# Substitutions in a minibinder against a YpoC-like protein

The starting design was a helical minibinder of 83 residues, set against a YpoC-like domain-containing protein from Planococcaceae. All structures and binding outcomes here came from computed models of the interface, and none was tested by experiment.

Target sequence (possibly one domain of the protein): MKTLQRSIEKERISPFFEAWAKLDEDIRVLHVNKNSSPAALMNEGIIVYKSLLEQCSSDEEKIEPLNNNERLVFVESNCSTFAAYRQLQELFNEMYKKVASKRAILNRLK

Starting binder: NEEIEETEREFEMELKEKHKATLLRFKRIFQRAAREGKDLDDVYDDIVEKINEMLDNGEINIREYLAMLMVADKVVERLLAQQ

The binder met the target through helices 3 and 4. On helix 3, Tyr44 lay against target Phe82, and Asp45 formed a salt bridge with target Arg86. On helix 4, Ile62, Leu66 and Met70 covered a strip of target made up of Asn67, Glu70, Phe74 and Asn78, while binder Asp73 hydrogen-bonded to the backbone of target Phe82 and Ala83.

## 1. Tyr65 to Lys

Binder Tyr65, on helix 4, only grazed target Gln87. Replacing it with Lys was predicted to strengthen binding greatly, and this variant became the baseline. Lys65 formed a salt bridge with target Glu90, which also gained a hydrogen bond from binder Asn52. These gains probably outweighed repulsion from nearby target Arg71.

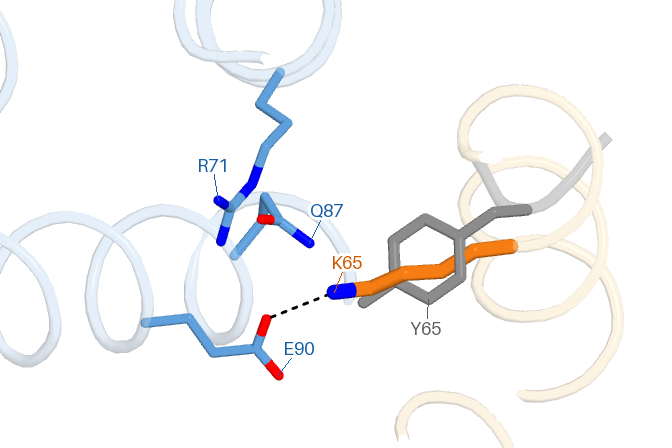
Tyr65 to Lys, with the old side chain in gray, the new one in orange, and target Arg71, Gln87 and Glu90 in blue. These views use one predicted model apiece and draw its polar contacts as dashes; some don't hold up in repeat predictions, and the text doesn't count them.

## 2. Ile62 to Glu and Leu80 to Ser

Both substitutions fell on helix 4, where Ile62 rested against target Asn67 and Arg71, and Leu80 against target Lys34. Predicted affinity decreased sharply. The binder could not be placed reliably, perhaps because hydrophobic contact was lost, though neither substitution was tested alone.

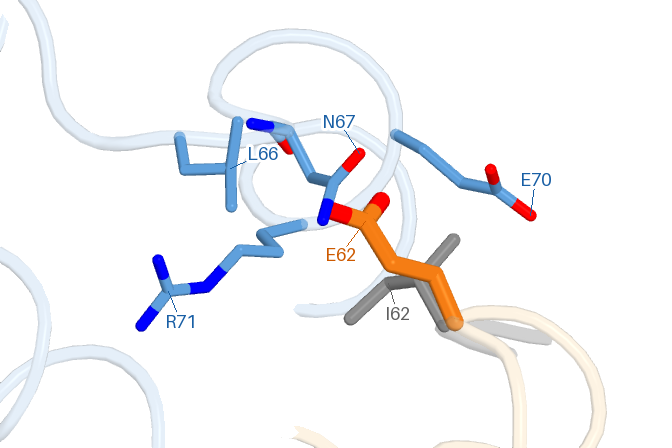
Ile62 to Glu, overlaid on the earlier pose, with target Leu66, Asn67, Glu70 and Arg71.

## 3. Leu66 to Gly

Binder Leu66, on helix 4, contacted target Phe74 and Gln87. The Gly variant was a far poorer predicted binder and had no dependable bound model. Glycine presumably left Phe74 uncovered and may also have loosened the helix.

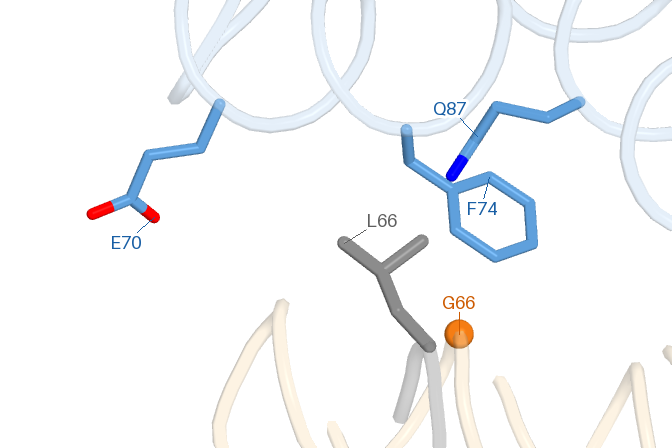
Leu66 to Gly, with target Glu70, Phe74 and Gln87.

## 4. Asp45 to Trp

Trp replaced binder Asp45, the salt-bridge partner of target Arg86. The substitution was computed to be unfavorable. Trp45 lay against target Arg86 and Gln89, and binder Asp73 lost its contacts with target Ala83. Aromatic packing apparently did not compensate for the missing charge pair.

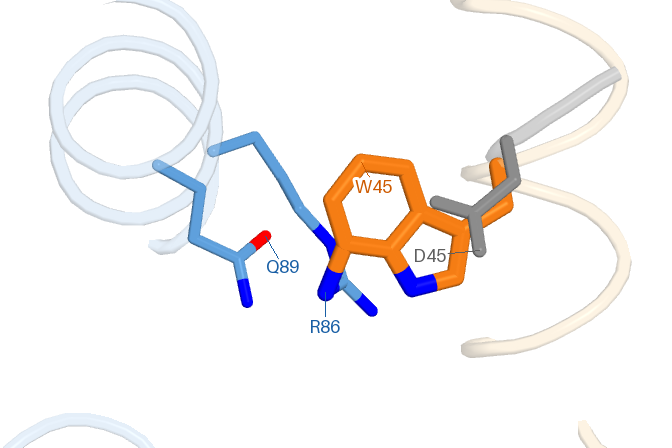
Asp45 to Trp, with target Arg86 and Gln89.

## 5. Arg63 to Pro

Binder Arg63 made only glancing contact with target Glu70. Pro at this position was predicted to weaken binding severely, and no reliable complex emerged. Proline lacks the amide hydrogen used in helical hydrogen bonds, so it may have distorted helix 4.

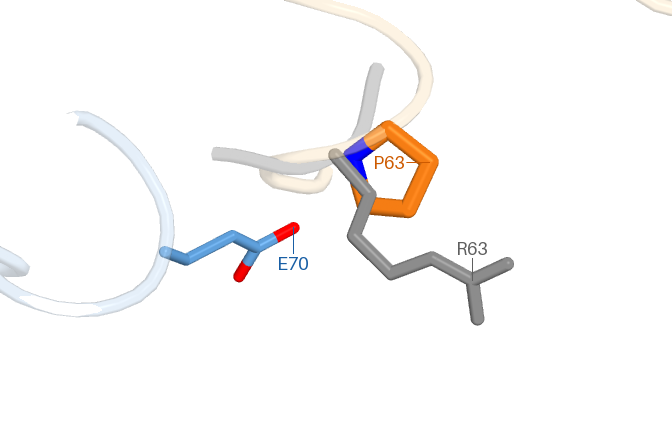
Arg63 to Pro, with target Glu70.

## 6. Leu66 to Arg

Binder Leu66, next to target Phe74 and Gln87, was changed to Arg. Predicted affinity decreased steeply, and the binder's placement became uncertain. A long, charged side chain was probably a poor substitute for leucine's compact hydrocarbon against the ring.

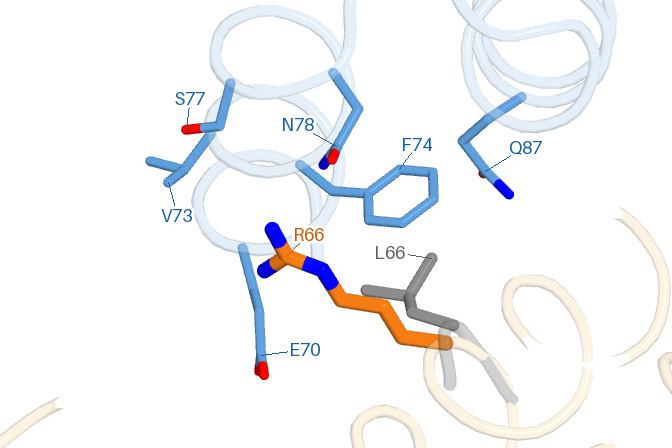
Leu66 to Arg, overlaid on the earlier pose, with target residues including Glu70, Phe74 and Gln87.

## 7. Leu69 to Asp

Leu69, on binder helix 4, brushed target Ala83 and Gln87. With Asp in its place, the design was a far better predicted binder and became the baseline.

Asp69 touched the same residues just as lightly. Elsewhere, binder Ile62 regained contact with target Glu70, binder Met70 reached target Thr81, and binder Lys65 no longer lay close to target Arg71, although binder Asp73 lost its hydrogen bonds to the target backbone. A small adjustment of the interface may have helped, but the contacts did not clearly explain so large a gain.

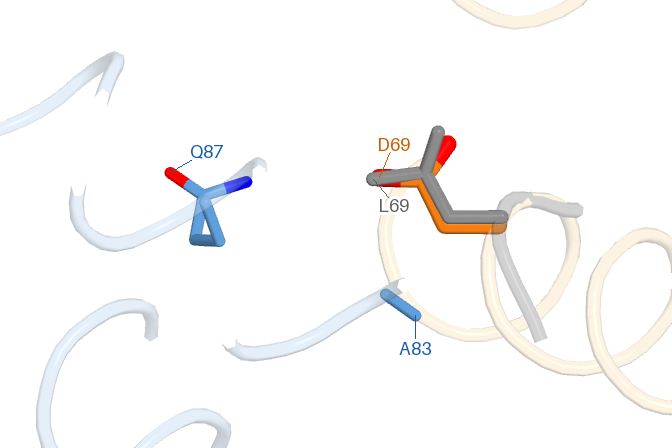
Leu69 to Asp, with target Ala83 and Gln87.

## 8. Asp73 to Phe

In this baseline, Asp73 on binder helix 4 rested on target Ala83. Changing it to Phe was computed to be highly unfavorable, even though the ring contacted target Thr81, Phe82 and Ala83. This site, at the start of a target helix, probably suited a small acidic group better than a bulky ring.

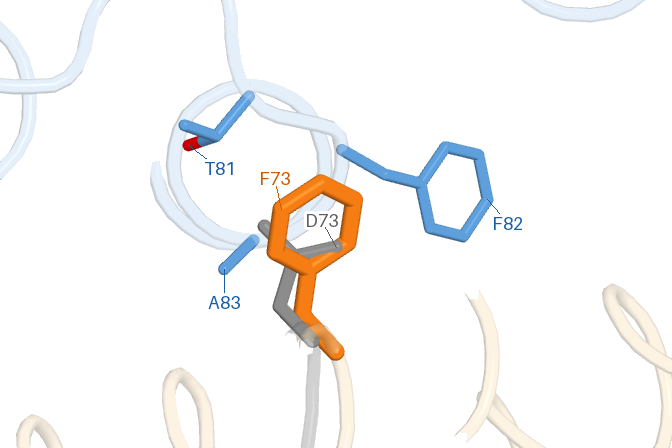
Asp73 to Phe, with target Thr81, Phe82 and Ala83.

## 9. Leu66 to Gln

Gln replaced binder Leu66, which now contacted target Glu70, Phe74 and Gln87. The result was a much poorer predicted binder. It adopted a different pose, in which Gln66 had no consistent target contact. Because glutamine is close to leucine in size, the loss suggested that hydrophobic character mattered here.

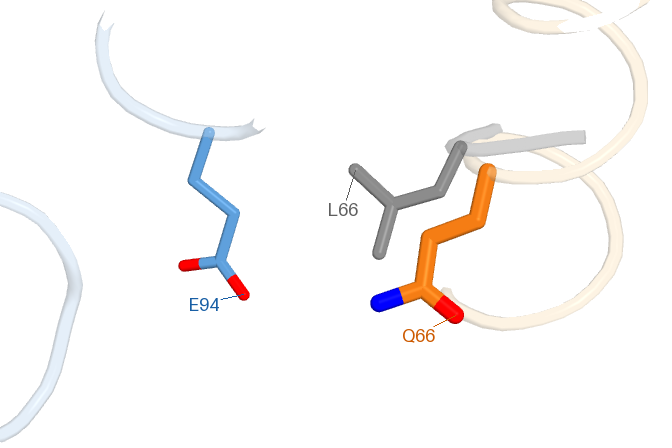
Leu66 to Gln, with the old binder overlaid on the new pose and target Glu94 shown.

## 10. Leu66 to Gly and Leu80 to Ile

Binder Leu66 sat against target Glu70, Phe74 and Gln87, while binder Leu80 only skimmed target Lys34. Together the substitutions were predicted to weaken binding greatly, leaving no trustworthy pose. Gly66 alone had done the same in variant 3, so it was the likelier cause.

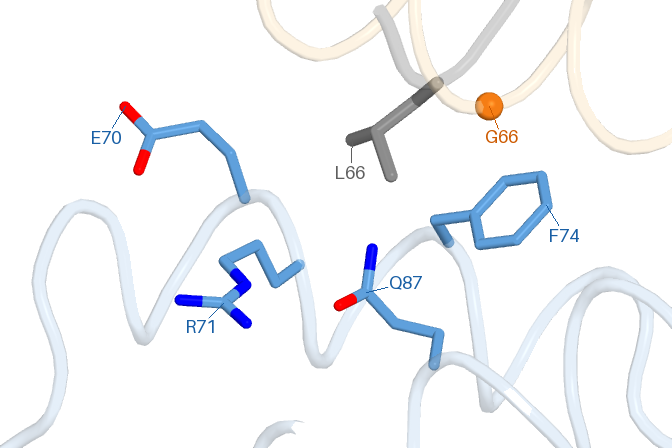
Leu66 to Gly, with target Glu70, Arg71, Phe74 and Gln87.

## 11. Asp45 to Tyr and Asp69 to Glu

Binder Asp45 paired with target Arg86, and binder Asp69 lightly touched target Ala83 and Gln87. Predicted affinity decreased when both were replaced. Tyr45 contacted target Phe82 and Arg86 and hydrogen-bonded to target Gln89, while Glu69 hydrogen-bonded to target Gln87. Loss of the salt bridge was a plausible cause, as in variant 4, but the two effects could not be separated.

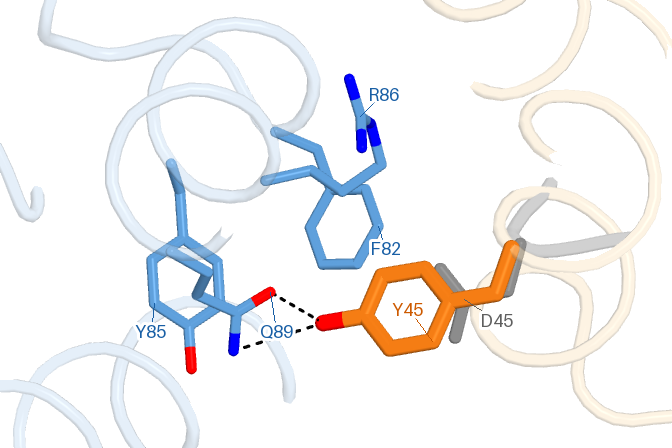
Asp45 to Tyr, with target Phe82, Tyr85, Arg86 and Gln89.

## 12. Ile62 to Gly

Binder Ile62 lay among target Asn67, Glu70 and Arg71. Removing its side chain was computed to be strongly unfavorable, and no bound arrangement could be assigned with confidence. Together with variant 2, this suggested a need for nonpolar bulk, which can rest against the carbon portions of polar side chains.

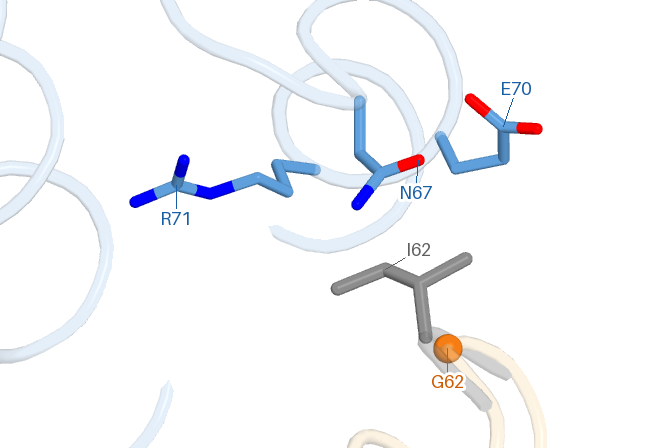
Ile62 to Gly, overlaid on the earlier pose, with target Asn67, Glu70 and Arg71.

## 13. Asp41 to Thr

Asp41, on binder helix 3, contacted target Phe82. Substituting Thr left predicted affinity essentially unchanged, and the baseline stood. Thr41 kept that contact and hydrogen-bonded to target Arg28, while binder Asp73 recovered its bonds to the target backbone. Extra hydrogen bonds thus did not guarantee a predicted gain.

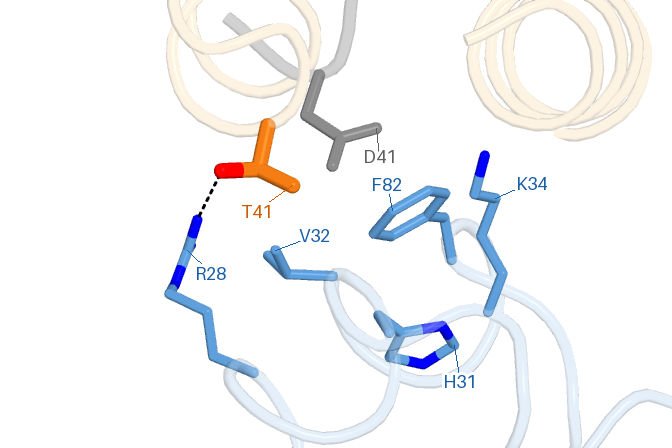
Asp41 to Thr, with target Arg28, His31, Val32, Lys34 and Phe82.

## 14. Asp41 to Phe

The same binder Asp41, beside target Phe82, was changed to Phe. This substitution was predicted to strengthen binding and was carried forward. The ring contacted target His31 and Val32 as well as Phe82, and binder Asp42 and Asp45 gained salt bridges with target Arg28. Phe probably covered a largely nonpolar patch that Asp and Thr were too small to span.

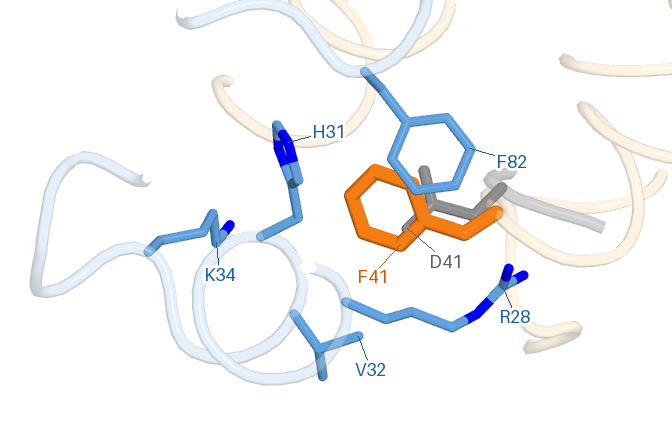
Asp41 to Phe, with target Arg28, His31, Val32, Lys34 and Phe82.

## 15. Asn1 to Ser and Glu49 to Asp

Asn1, at the binder's amino terminus, had no lasting target contact, whereas Glu49 on helix 3 formed a salt bridge with target Arg86. The double substitution was computed to be roughly neutral and was not kept. Ser1 stayed out of the interface, and Asp49 preserved the bridge. A new backbone hydrogen bond between binder Asp45 and target Arg86 brought no evident benefit.

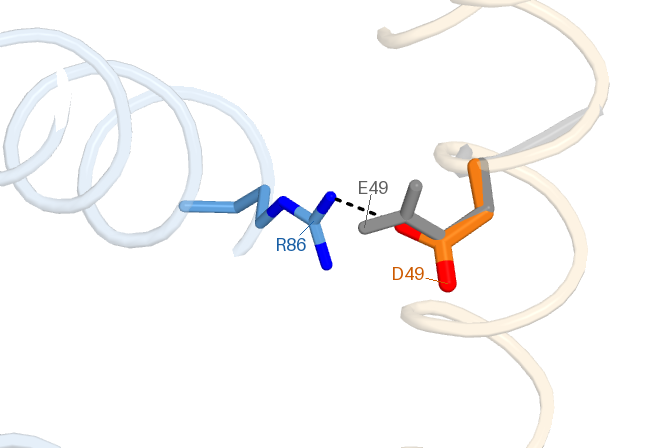
Glu49 to Asp, with target Arg86.

## 16. Glu49 to Asp

Binder Glu49, paired with target Arg86, was next shortened to Asp on its own. Predicted affinity stayed about the same, so the baseline was retained. The salt bridge persisted, suggesting that either acid could reach the flexible arginine.

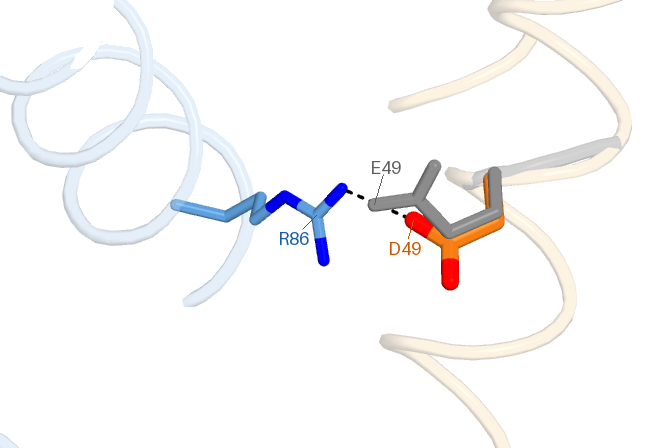
Glu49 to Asp, beside target Arg86.

## 17. Tyr44 to Ser and Asp73 to Tyr

Binder Tyr44 lay across target Phe82, Ala83 and Arg86, and binder Asp73 hydrogen-bonded to the backbone of the first two. Replacing both gave a far poorer predicted binder. Ser44 hydrogen-bonded to target Arg86 and Tyr73 contacted all three residues, but the backbone bonds and the salt bridges to target Arg28 disappeared. The aromatic residue at 73 recalled variant 8, although losing the ring at 44 may also have contributed.

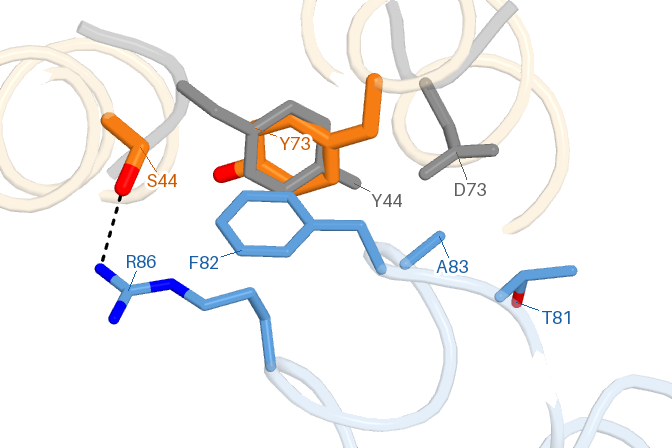
Asp73 to Tyr and Tyr44 to Ser, with target Thr81, Phe82, Ala83 and Arg86.

## 18. Glu12 to Gly and Glu49 to Asp

Glu12, in a binder loop, made no persistent target contact, and binder Glu49 paired with target Arg86. Predicted affinity increased, and both substitutions entered the baseline. Asp49 kept the salt bridge and Gly12 remained off the interface, but neighboring Phe11 on helix 1 now reached target Phe74. Since Asp49 alone had been neutral, Gly12 was the likely source of the gain, perhaps by letting the loop bend to position Phe11.

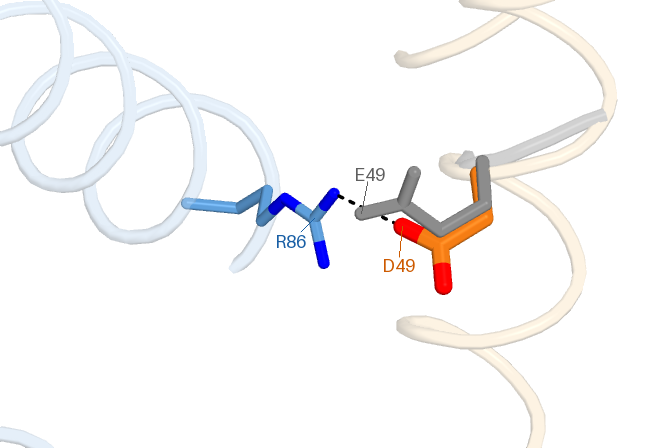
Glu49 to Asp, shown with target Arg86.

## The final design and what the target favored

Variant 18 was the best design overall and a far better predicted binder than the start. It carried Glu12 to Gly, Asp41 to Phe, Glu49 to Asp, Tyr65 to Lys and Leu69 to Asp.

Final binder: NEEIEETEREFGMELKEKHKATLLRFKRIFQRAAREGKDLFDVYDDIVDKINEMLDNGEINIREKLAMDMVADKVVERLLAQQ

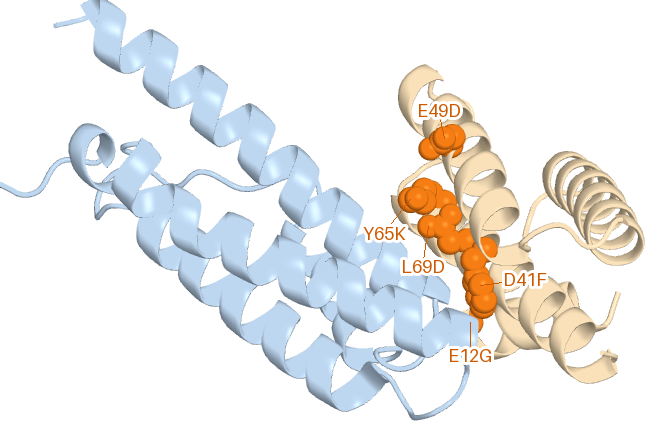
The final complex, with the target in pale blue, the binder in pale orange, and side chains that differ from the start as orange spheres.

The predictions favored hydrophobic binder residues at two sites. Ile62 and Leu66 covered the target strip from Asn67 to Phe74, with binder Met70 and Phe11 also meeting that ring. Binder Phe41 and Tyr44 both lay against target Phe82, with Phe41 extending to target His31 and Val32.

Around these sites, the models favored complementary charge: binder Lys65 for target Glu90, and acids at binder positions 42, 45 and 49 for target Arg28 and Arg86, with either Asp or Glu serving at 49. They also preferred Asp at binder positions 69 and 73, near target Ala83, and probably Gly at loop position 12.

The changes to avoid, by these predictions, were glycine or polar residues at binder positions 62 and 66, proline at 63, and aromatic rings in place of Asp45 or Asp73, even where those rings touched more of the target.